# Changes to a minibinder against cytidylate kinase

The target was a cytidylate kinase from Nitrososphaerota, an enzyme that phosphorylates CMP. The site comprised a β-strand, its flanking loops and an adjacent helix.

Target sequence: MSKVVICVSGFAGSGKSTLCRKLAEALNLRYVSGGDGLKLLAIERGYSPGGEEWWETSEGFKFLEERLKNPEFDKEVDRKLLELAEEGNIVIDSWVLPWLYKGGFNIWLKAKPEVRAKRLSERSKVSVEEARKMLQRRDRESSDLYRRLYGIELGKDFEPFHLILDTSNLDEESVFKIALTAVREFFKL

Starting binder, 66 residues: MARPADRFTISAEGEVKGRPYLRLEGDDGSYVIVKPPKNFPDSQSFAEIERLMRKIARLMREIRRR

Folding the sequences together gives this model.
Amino acid sequence: MSKVVICVSGFAGSGKSTLCRKLAEALNLRYVSGGDGLKLLAIERGYSPGGEEWWETSEGFKFLEERLKNPEFDKEVDRKLLELAEEGNIVIDSWVLPWLYKGGFNIWLKAKPEVRAKRLSERSKVSVEEARKMLQRRDRESSDLYRRLYGIELGKDFEPFHLILDTSNLDEESVFKIALTAVREFFKL
Amino acid sequence: MARPADRFTISAEGEVKGRPYLRLEGDDGSYVIVKPPKNFPDSQSFAEIERLMRKIARLMREIRRR
Repeated sequence: MSKVVICVSGFAGSGKSTLCRKLAEALNLRYVSGGDGLKLLAIERGYSPGGEEWWETSEGFKFLEERLKNPEFDKEVDRKLLELAEEGNIVIDSWVLPWLYKGGFNIWLKAKPEVRAKRLSERSKVSVEEARKMLQRRDRESSDLYRRLYGIELGKDFEPFHLILDTSNLDEESVFKIALTAVREFFKL
Repeated sequence: MARPADRFTISAEGEVKGRPYLRLEGDDGSYVIVKPPKNFPDSQSFAEIERLMRKIARLMREIRRR
């Protein structure tokens, strides 16, 4: 149990990125994101990705459509994430790595749709109603993508996950303390 | 609050390899599920999962006392 691999999954607005960064810092681990790998591919194809809000822009949705037509984009990124997981000492923000890699500690972060919409509204400076519509579209289209690519039902099937945590009524520090406690116990740190 | 342990609902959520795992839910709607994956490696013991569940339950009680 000396090899530490932590995977964090969840729909947009669930708090994944914040948790990943806090865990990586506390445990002195590398941090990588499948979304960042996909943004690098988007740049190669003429897109100009920004922060997390980019995924809900017209460019982001156009790139999502391109990914549906080009399954090798996601598979190339996921293959690289697998290579990094095999090296160990890493926190990975990825929706599918828990299904592909054995031996890691896998966390799914949930939050109520209303809470996710409020978080996105604040982050992207749009109305809560606009944020809700963006999240509904992103959840649906991303779920369709991963069903096609890997045959998995995101947000419905939790077979590879060790910890499923509803963050709706927890602040970021509480989410971090719970996840850190679980990771330390699992890896005997 | 008088006793943090009295502020949780604990319910059976399901089973893995014939052993139940539990859902810990507070009255504010927050919850946690700790379980092995369905096909967890033989190197994991159910006792380790149970110990993790107890540790998280204590932490959840402390968080809710705030």

All structures, and every verdict on whether a change helped or hurt binding, were computed rather than measured. Each mutant was built from and compared with the reference, meaning the best design up to that point.

## Asp6Ile

Binder Asp6, in a loop, had no lasting contact with the target. After Asp6Ile, predicted affinity was on a par with the reference, and the change was not kept. The isoleucine touched target Asn169, while binder Lys38 lost its salt bridge to target Glu159, so the effects may have cancelled.

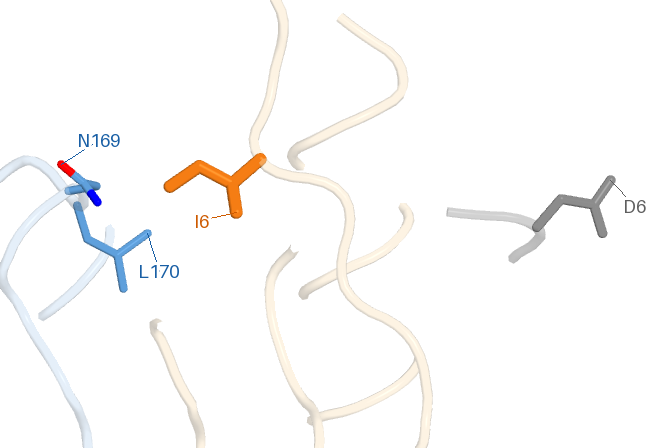
Asp6Ile near target Asn169 and Leu170, with the old binder laid onto the new pose (old side chain gray, new one orange, target residues blue). Only one of the repeated predictions is pictured each time, with dashes for its possible hydrogen bonds; the discussion ignores those that don't recur across predictions.

## Leu52Pro

Leu52, in the binder's helix, rested against target Ala182 and Glu185. The Leu52Pro mutant was predicted to engage the target less strongly than the reference and was dropped. It could not be placed reliably, plausibly because proline lacks the backbone NH that a helix needs.

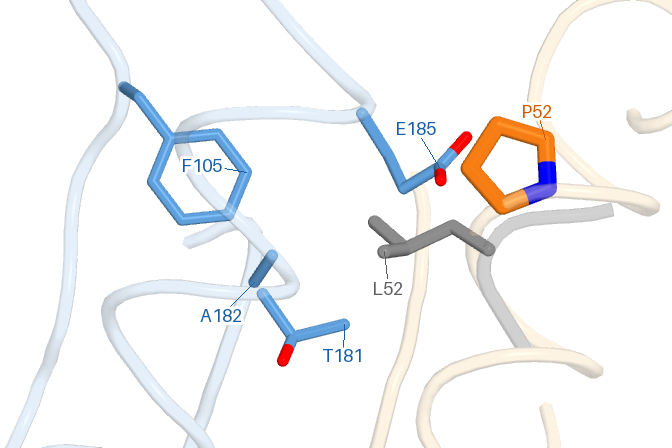
Leu52Pro with target Phe105, Thr181, Ala182 and Glu185.

## Val34Thr and Ile56Ala

Val34, on the binder's third strand, grazed target His162 and Leu163, while Ile56 in its helix touched target Ile178. With Val34Thr and Ile56Ala introduced, computed affinity fell, and the reference stood. No dependable binding mode emerged. Both changes removed nonpolar surface, and either could have been responsible.

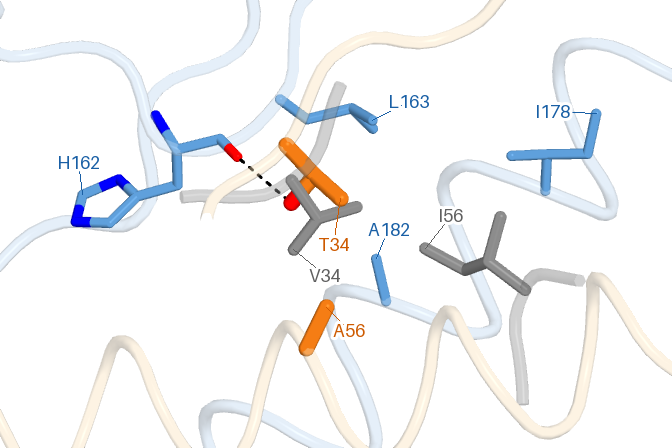
Val34Thr and Ile56Ala with target His162, Leu163, Ile178 and Ala182.

## Ile33Trp

Binder Ile33, on the third strand, packed against target Ile164 and shared a backbone hydrogen bond with it. The binder bearing Ile33Trp was expected to stick worse than the reference and was discarded. Its placement was uncertain, and the bulky indole may have crowded the paired strands.

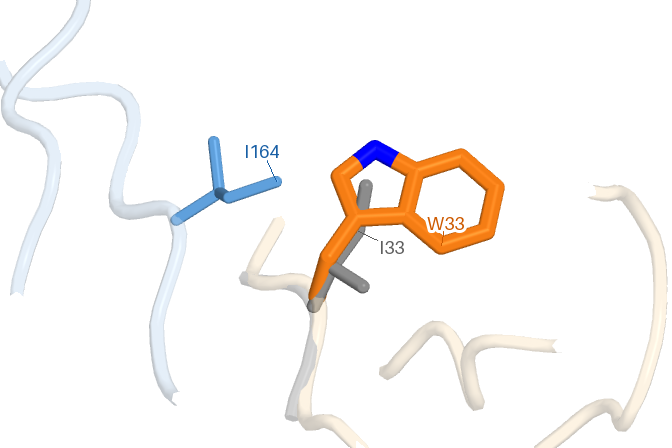
Ile33Trp with target Ile164.

## Asp28Ser and Lys55His

The binder's loop residue Asp28 touched target Asn169, and its helix residue Lys55 lay against target Thr181 and formed a salt bridge with Glu185. The mutant was flagged in prediction as probably looser than the reference and was set aside. Its position on the target was unresolved. A shorter, mostly neutral histidine would be a poor partner for the glutamate, though neither change was tested alone.

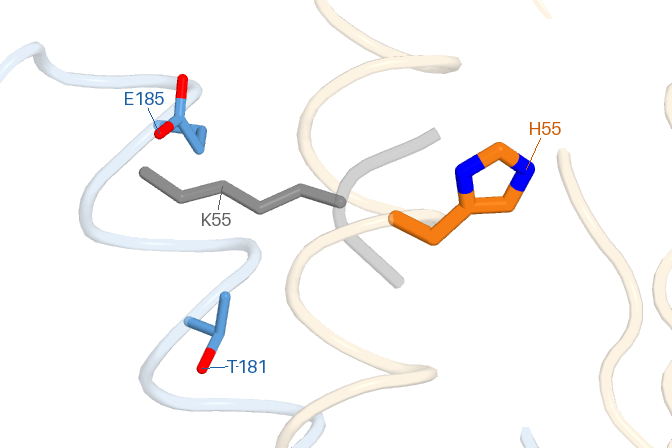
Lys55His with target Thr181 and Glu185.

## Phe40Leu and Arg64Ile

Phe40 and Arg64 lay in binder loops, neither in regular contact with the target. After Phe40Leu and Arg64Ile, the binder showed a predicted gain in affinity and became the reference.

Neither new residue held a contact, so any effect was presumably indirect. Elsewhere, binder Gln44 gained a hydrogen bond to target His162, and binder Ile49 met target Phe186. Against this, binder Arg51 approached the like-charged target Lys188, binder Lys55 lost its salt bridge, and binder Ile63 left target Ser174.

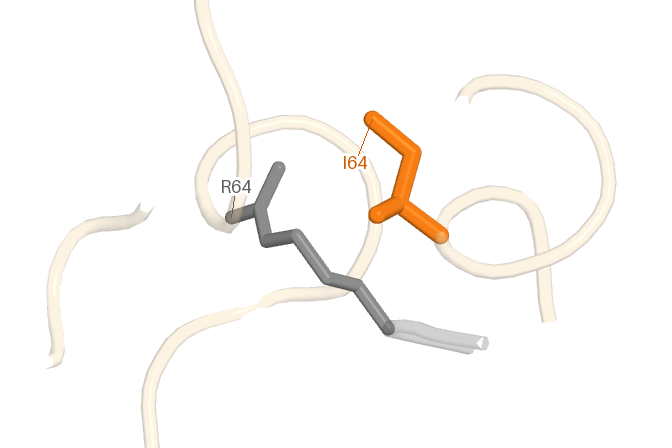
Arg64Ile, with no target residue close enough to be drawn.

## Ile56Phe and Met60Ile

In the binder's helix, Ile56 now sat against target Thr181 and Ala182, and Met60 against target Ile178. This mutant was predicted to engage the target far less strongly than the reference and was rejected. No trustworthy complex was obtained. Packing between the helices may depend closely on side-chain shape, but the two changes could not be separated.

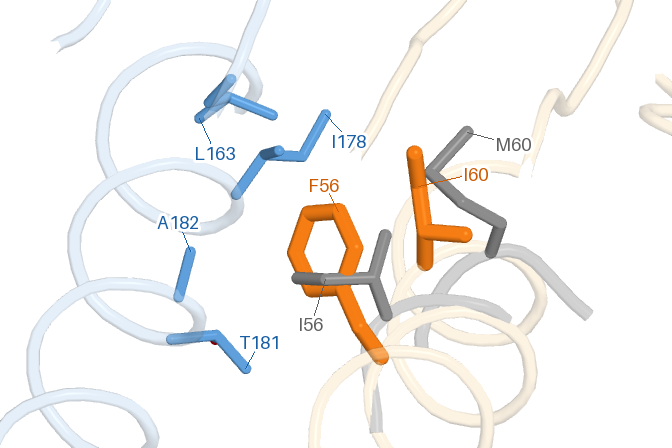
Ile56Phe and Met60Ile with target Leu163, Ile178, Thr181 and Ala182.

## Ile33Ser and Ile56Leu

Binder Ile33 paired with target Ile164, and binder Ile56 touched target Thr181 and Ala182. With Ile33Ser and Ile56Leu introduced, modelled affinity fell sharply, and neither was kept. The binder found no convincing position. Both changes removed a β-branched hydrophobic side chain, a shape that may matter at either site, since every replacement tried there lacked it.

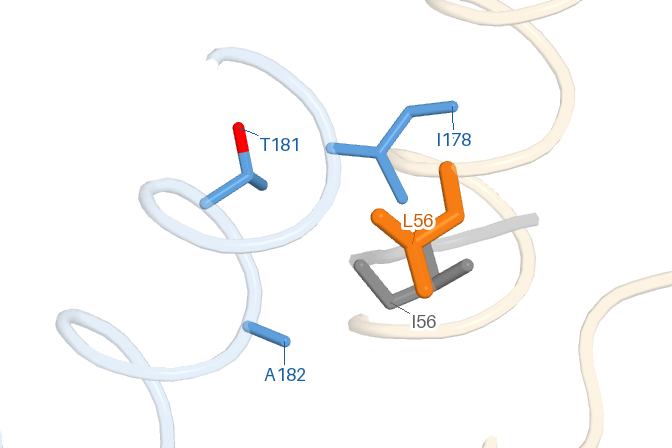
Ile56Leu with target Ile178, Thr181 and Ala182.

## Lys38Arg and Leu52Tyr

The binder's loop residue Lys38 held target Glu159 through packing, a salt bridge and a backbone hydrogen bond. Binder Leu52 nestled among target Phe105, Ala182 and Glu185. The binder bearing both changes was expected to stick far worse than the reference and was dropped. Its contacts could not be assigned reliably. Arginine preserved the charge, making the larger, more polar tyrosine the likelier cause, though an unproven one.

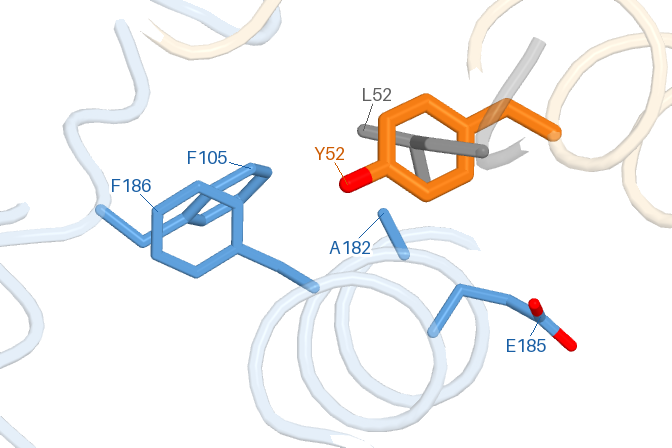
Leu52Tyr with target Phe105, Ala182, Glu185 and Phe186.

## Tyr31Glu

Tyr31, on the binder's third strand, hydrogen-bonded to target Lys110 and lay against it, Ile164 and Asp166. Tyr31Glu was flagged by the computation as probably tighter than the reference, which it replaced. The glutamate formed a salt bridge with target Lys110 and kept the position's backbone hydrogen bond to Asp166. Pairing with the lysine's charge apparently outweighed the lost aromatic packing.

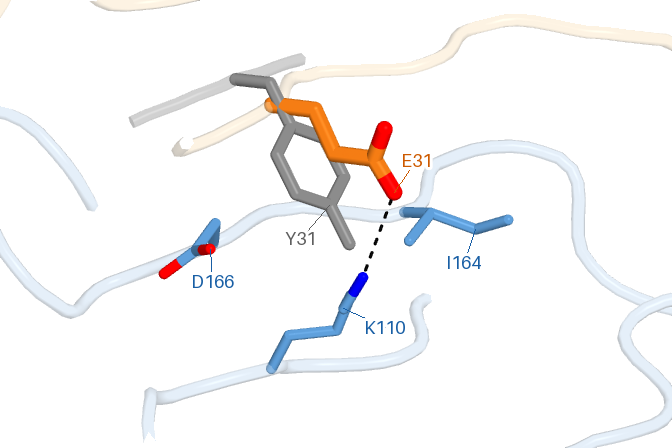
Tyr31Glu with target Lys110, Ile164 and Asp166.

## Pro4Asn and Ile63Ser

These binder residues lay in loops at opposite ends of the chain, Pro4 without a stable target contact and Ile63 touching target Ile178. After both changes, the binder showed a large predicted loss in affinity, and the reference remained. The bound arrangement was unclear. Losing either proline's rigidity or a nonpolar contact might have contributed.

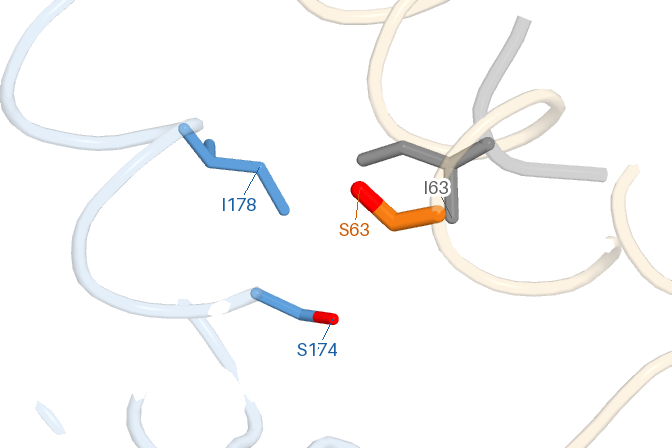
Ile63Ser with target Ser174 and Ile178.

## Asn39Glu and Leu59Tyr

The binder's loop residue Asn39 had no consistent target partner, while its helix residue Leu59 touched target Lys177, Ile178 and Thr181. The mutant was predicted to engage the target more strongly than the reference and took its place.

Tyr59 covered the same residues, perhaps more fully with its broad ring, and Glu39 stayed free of the target. Binder Arg51 gained a hydrogen bond to the backbone of target Glu185, and binder Ile63 left target Ile178. Neither change could be credited alone.

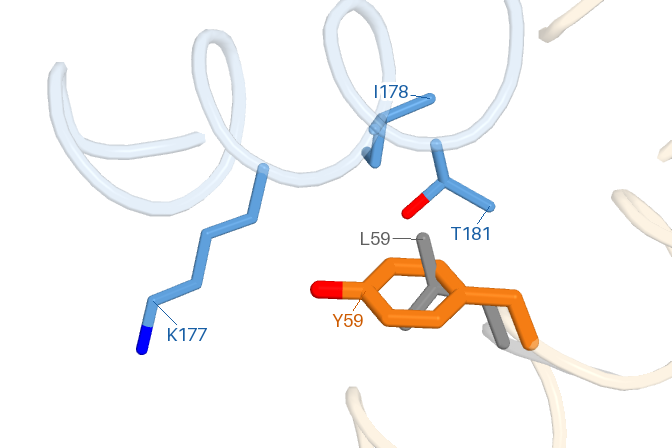
Leu59Tyr with target Lys177, Ile178 and Thr181.

## Asp28Thr and Ile63Glu

Binder Asp28 touched and hydrogen-bonded to target Asn169, whereas binder Ile63 no longer had a regular partner. With Asp28Thr and Ile63Glu introduced, predicted affinity rose, and both were carried forward. Thr28 kept those interactions and added a backbone hydrogen bond to target Asn169. That may have secured the loop, although Glu63 could have contributed without any lasting contact.

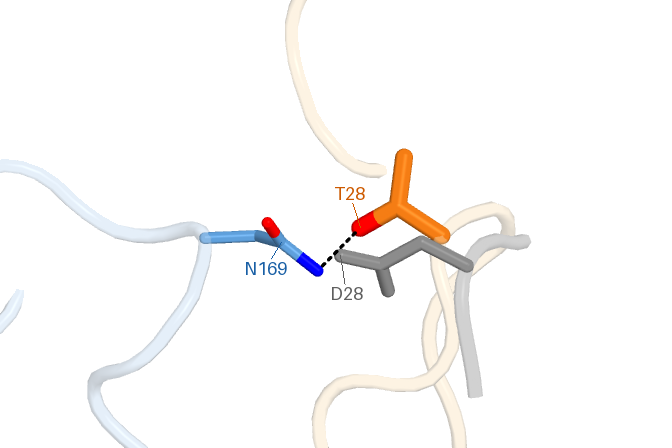
Asp28Thr with target Asn169.

## Lys17Arg and Val32Ile

Lys17 sat in a binder loop outside the interface, and Val32, on the third strand, touched target Leu165. The binder bearing Lys17Arg and Val32Ile was expected to stick worse than the reference and was not retained. Arg17 made no sustained contact, while Ile32 reached target Ile178 as well as Leu165. The extra methyl group may have crowded the interface.

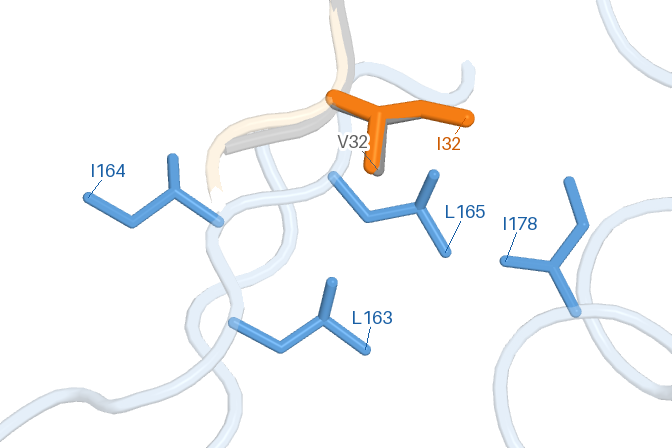
Val32Ile with target Leu163, Ile164, Leu165 and Ile178.

## Thr28Asn and Tyr59Leu

Binder Thr28 hydrogen-bonded to target Asn169, and binder Tyr59 covered target Lys177, Ile178 and Thr181. Prediction flagged this mutant as probably looser than the reference, which stood. Asn28 kept the backbone hydrogen bond but lost the side-chain one, and Leu59 met the same partners with a smaller side chain. Either could explain the loss, which came despite a new salt bridge from binder Glu63 to target Lys177.

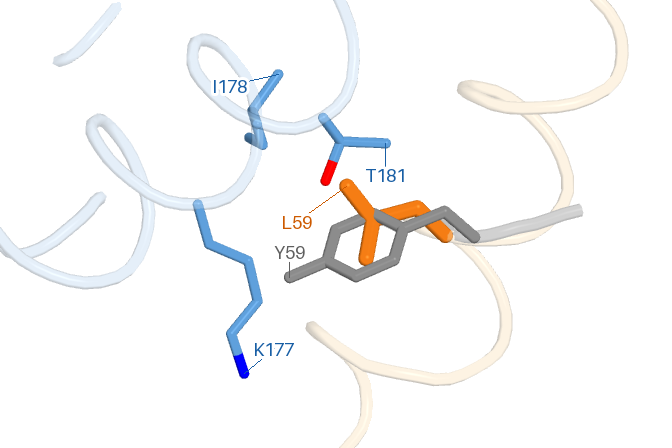
Tyr59Leu with target Lys177, Ile178 and Thr181.

## Lys17Arg

Binder Lys17, outside the interface, was here changed alone. After Lys17Arg, computed affinity roughly matched the reference, which was retained. The arginine again found no target partner, suggesting that Val32Ile had caused the loss when the two were combined.

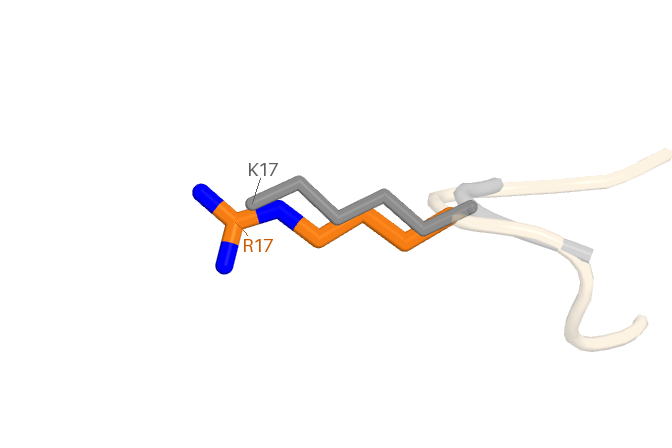
Lys17Arg, with no target residue near enough to appear.

## Val32Ile and Tyr59Leu

Binder Val32 touched target Leu165, and binder Tyr59 lay across target Lys177, Ile178 and Thr181. The mutant was predicted to engage the target less strongly than the reference and was discarded. Both positions kept their partners, and binder Glu63 reached target Lys177, so the contacts did not explain the loss. It did agree with the earlier mutants carrying either change.

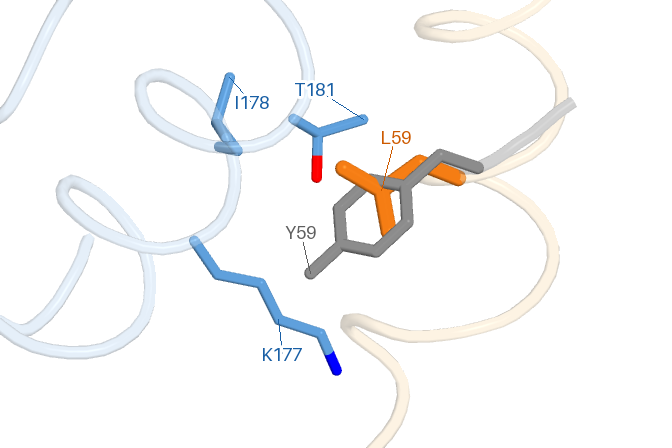
Tyr59Leu beside target Lys177, Ile178 and Thr181.

## Lys38Pro and Tyr59Leu

Binder Lys38 held target Glu159 by both backbone and side chain, while binder Tyr59 rested on the target helix. With Lys38Pro and Tyr59Leu introduced, predicted affinity fell steeply, and the reference was unchanged. No credible bound structure resulted. Other Tyr59Leu mutants had lost less, which cast suspicion on proline, a residue unable to form a salt bridge or donate a backbone hydrogen bond.

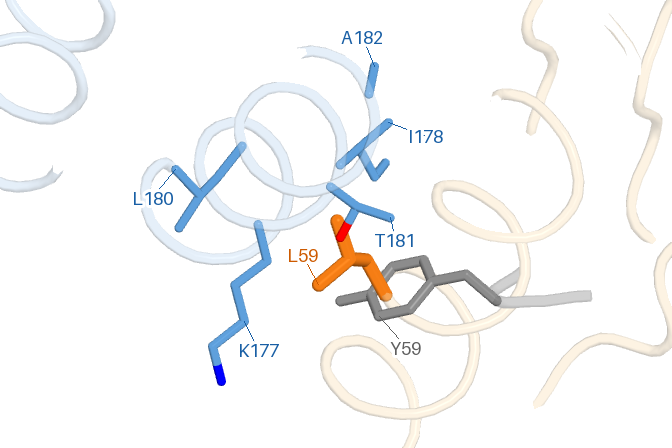
Tyr59Leu, with the mutant laid onto the earlier design's pose, near target Lys177, Ile178 and Thr181.

## The final design

The best design was the Asp28Thr and Ile63Glu mutant, which also carried Tyr31Glu, Asn39Glu, Phe40Leu, Leu59Tyr and Arg64Ile. It was predicted to bind far better than the starting binder, with a confidently modelled interface.

Final sequence: MARPADRFTISAEGEVKGRPYLRLEGDTGSEVIVKPPKELPDSQSFAEIERLMRKIARYMREEIRR

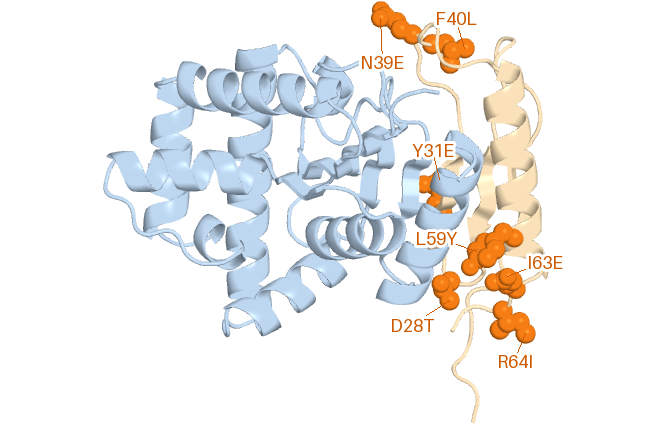
The final complex, with the target pale blue, the binder pale orange and side chains that differ from the start as orange spheres.

## What this target wanted from a binder

The predictions favored a binder strand paired backbone to backbone with target Ile164 and Asp166. Along it, Glu31 met the charge of target Lys110, a compact Val32 met target Leu165, and Ile33 met target Ile164. In the flanking binder loops, Thr28 hydrogen-bonded to target Asn169, Lys38 paired with target Glu159, and Lys35, which was never varied, bonded to the backbone of the same target loop.

Against the target helix, the predictions favored nonpolar packing by binder Leu52, Ile56 and Met60, with an aromatic Tyr59, although much of that evidence came from paired changes.

They disfavored proline at binder position 52, tryptophan at 33 and, by inference, isoleucine at 32. Paired changes also counselled against proline at 38, tyrosine at 52 and replacing Ile56. Added contacts alone did not ensure better predicted binding, and one gain came entirely from changes outside the interface.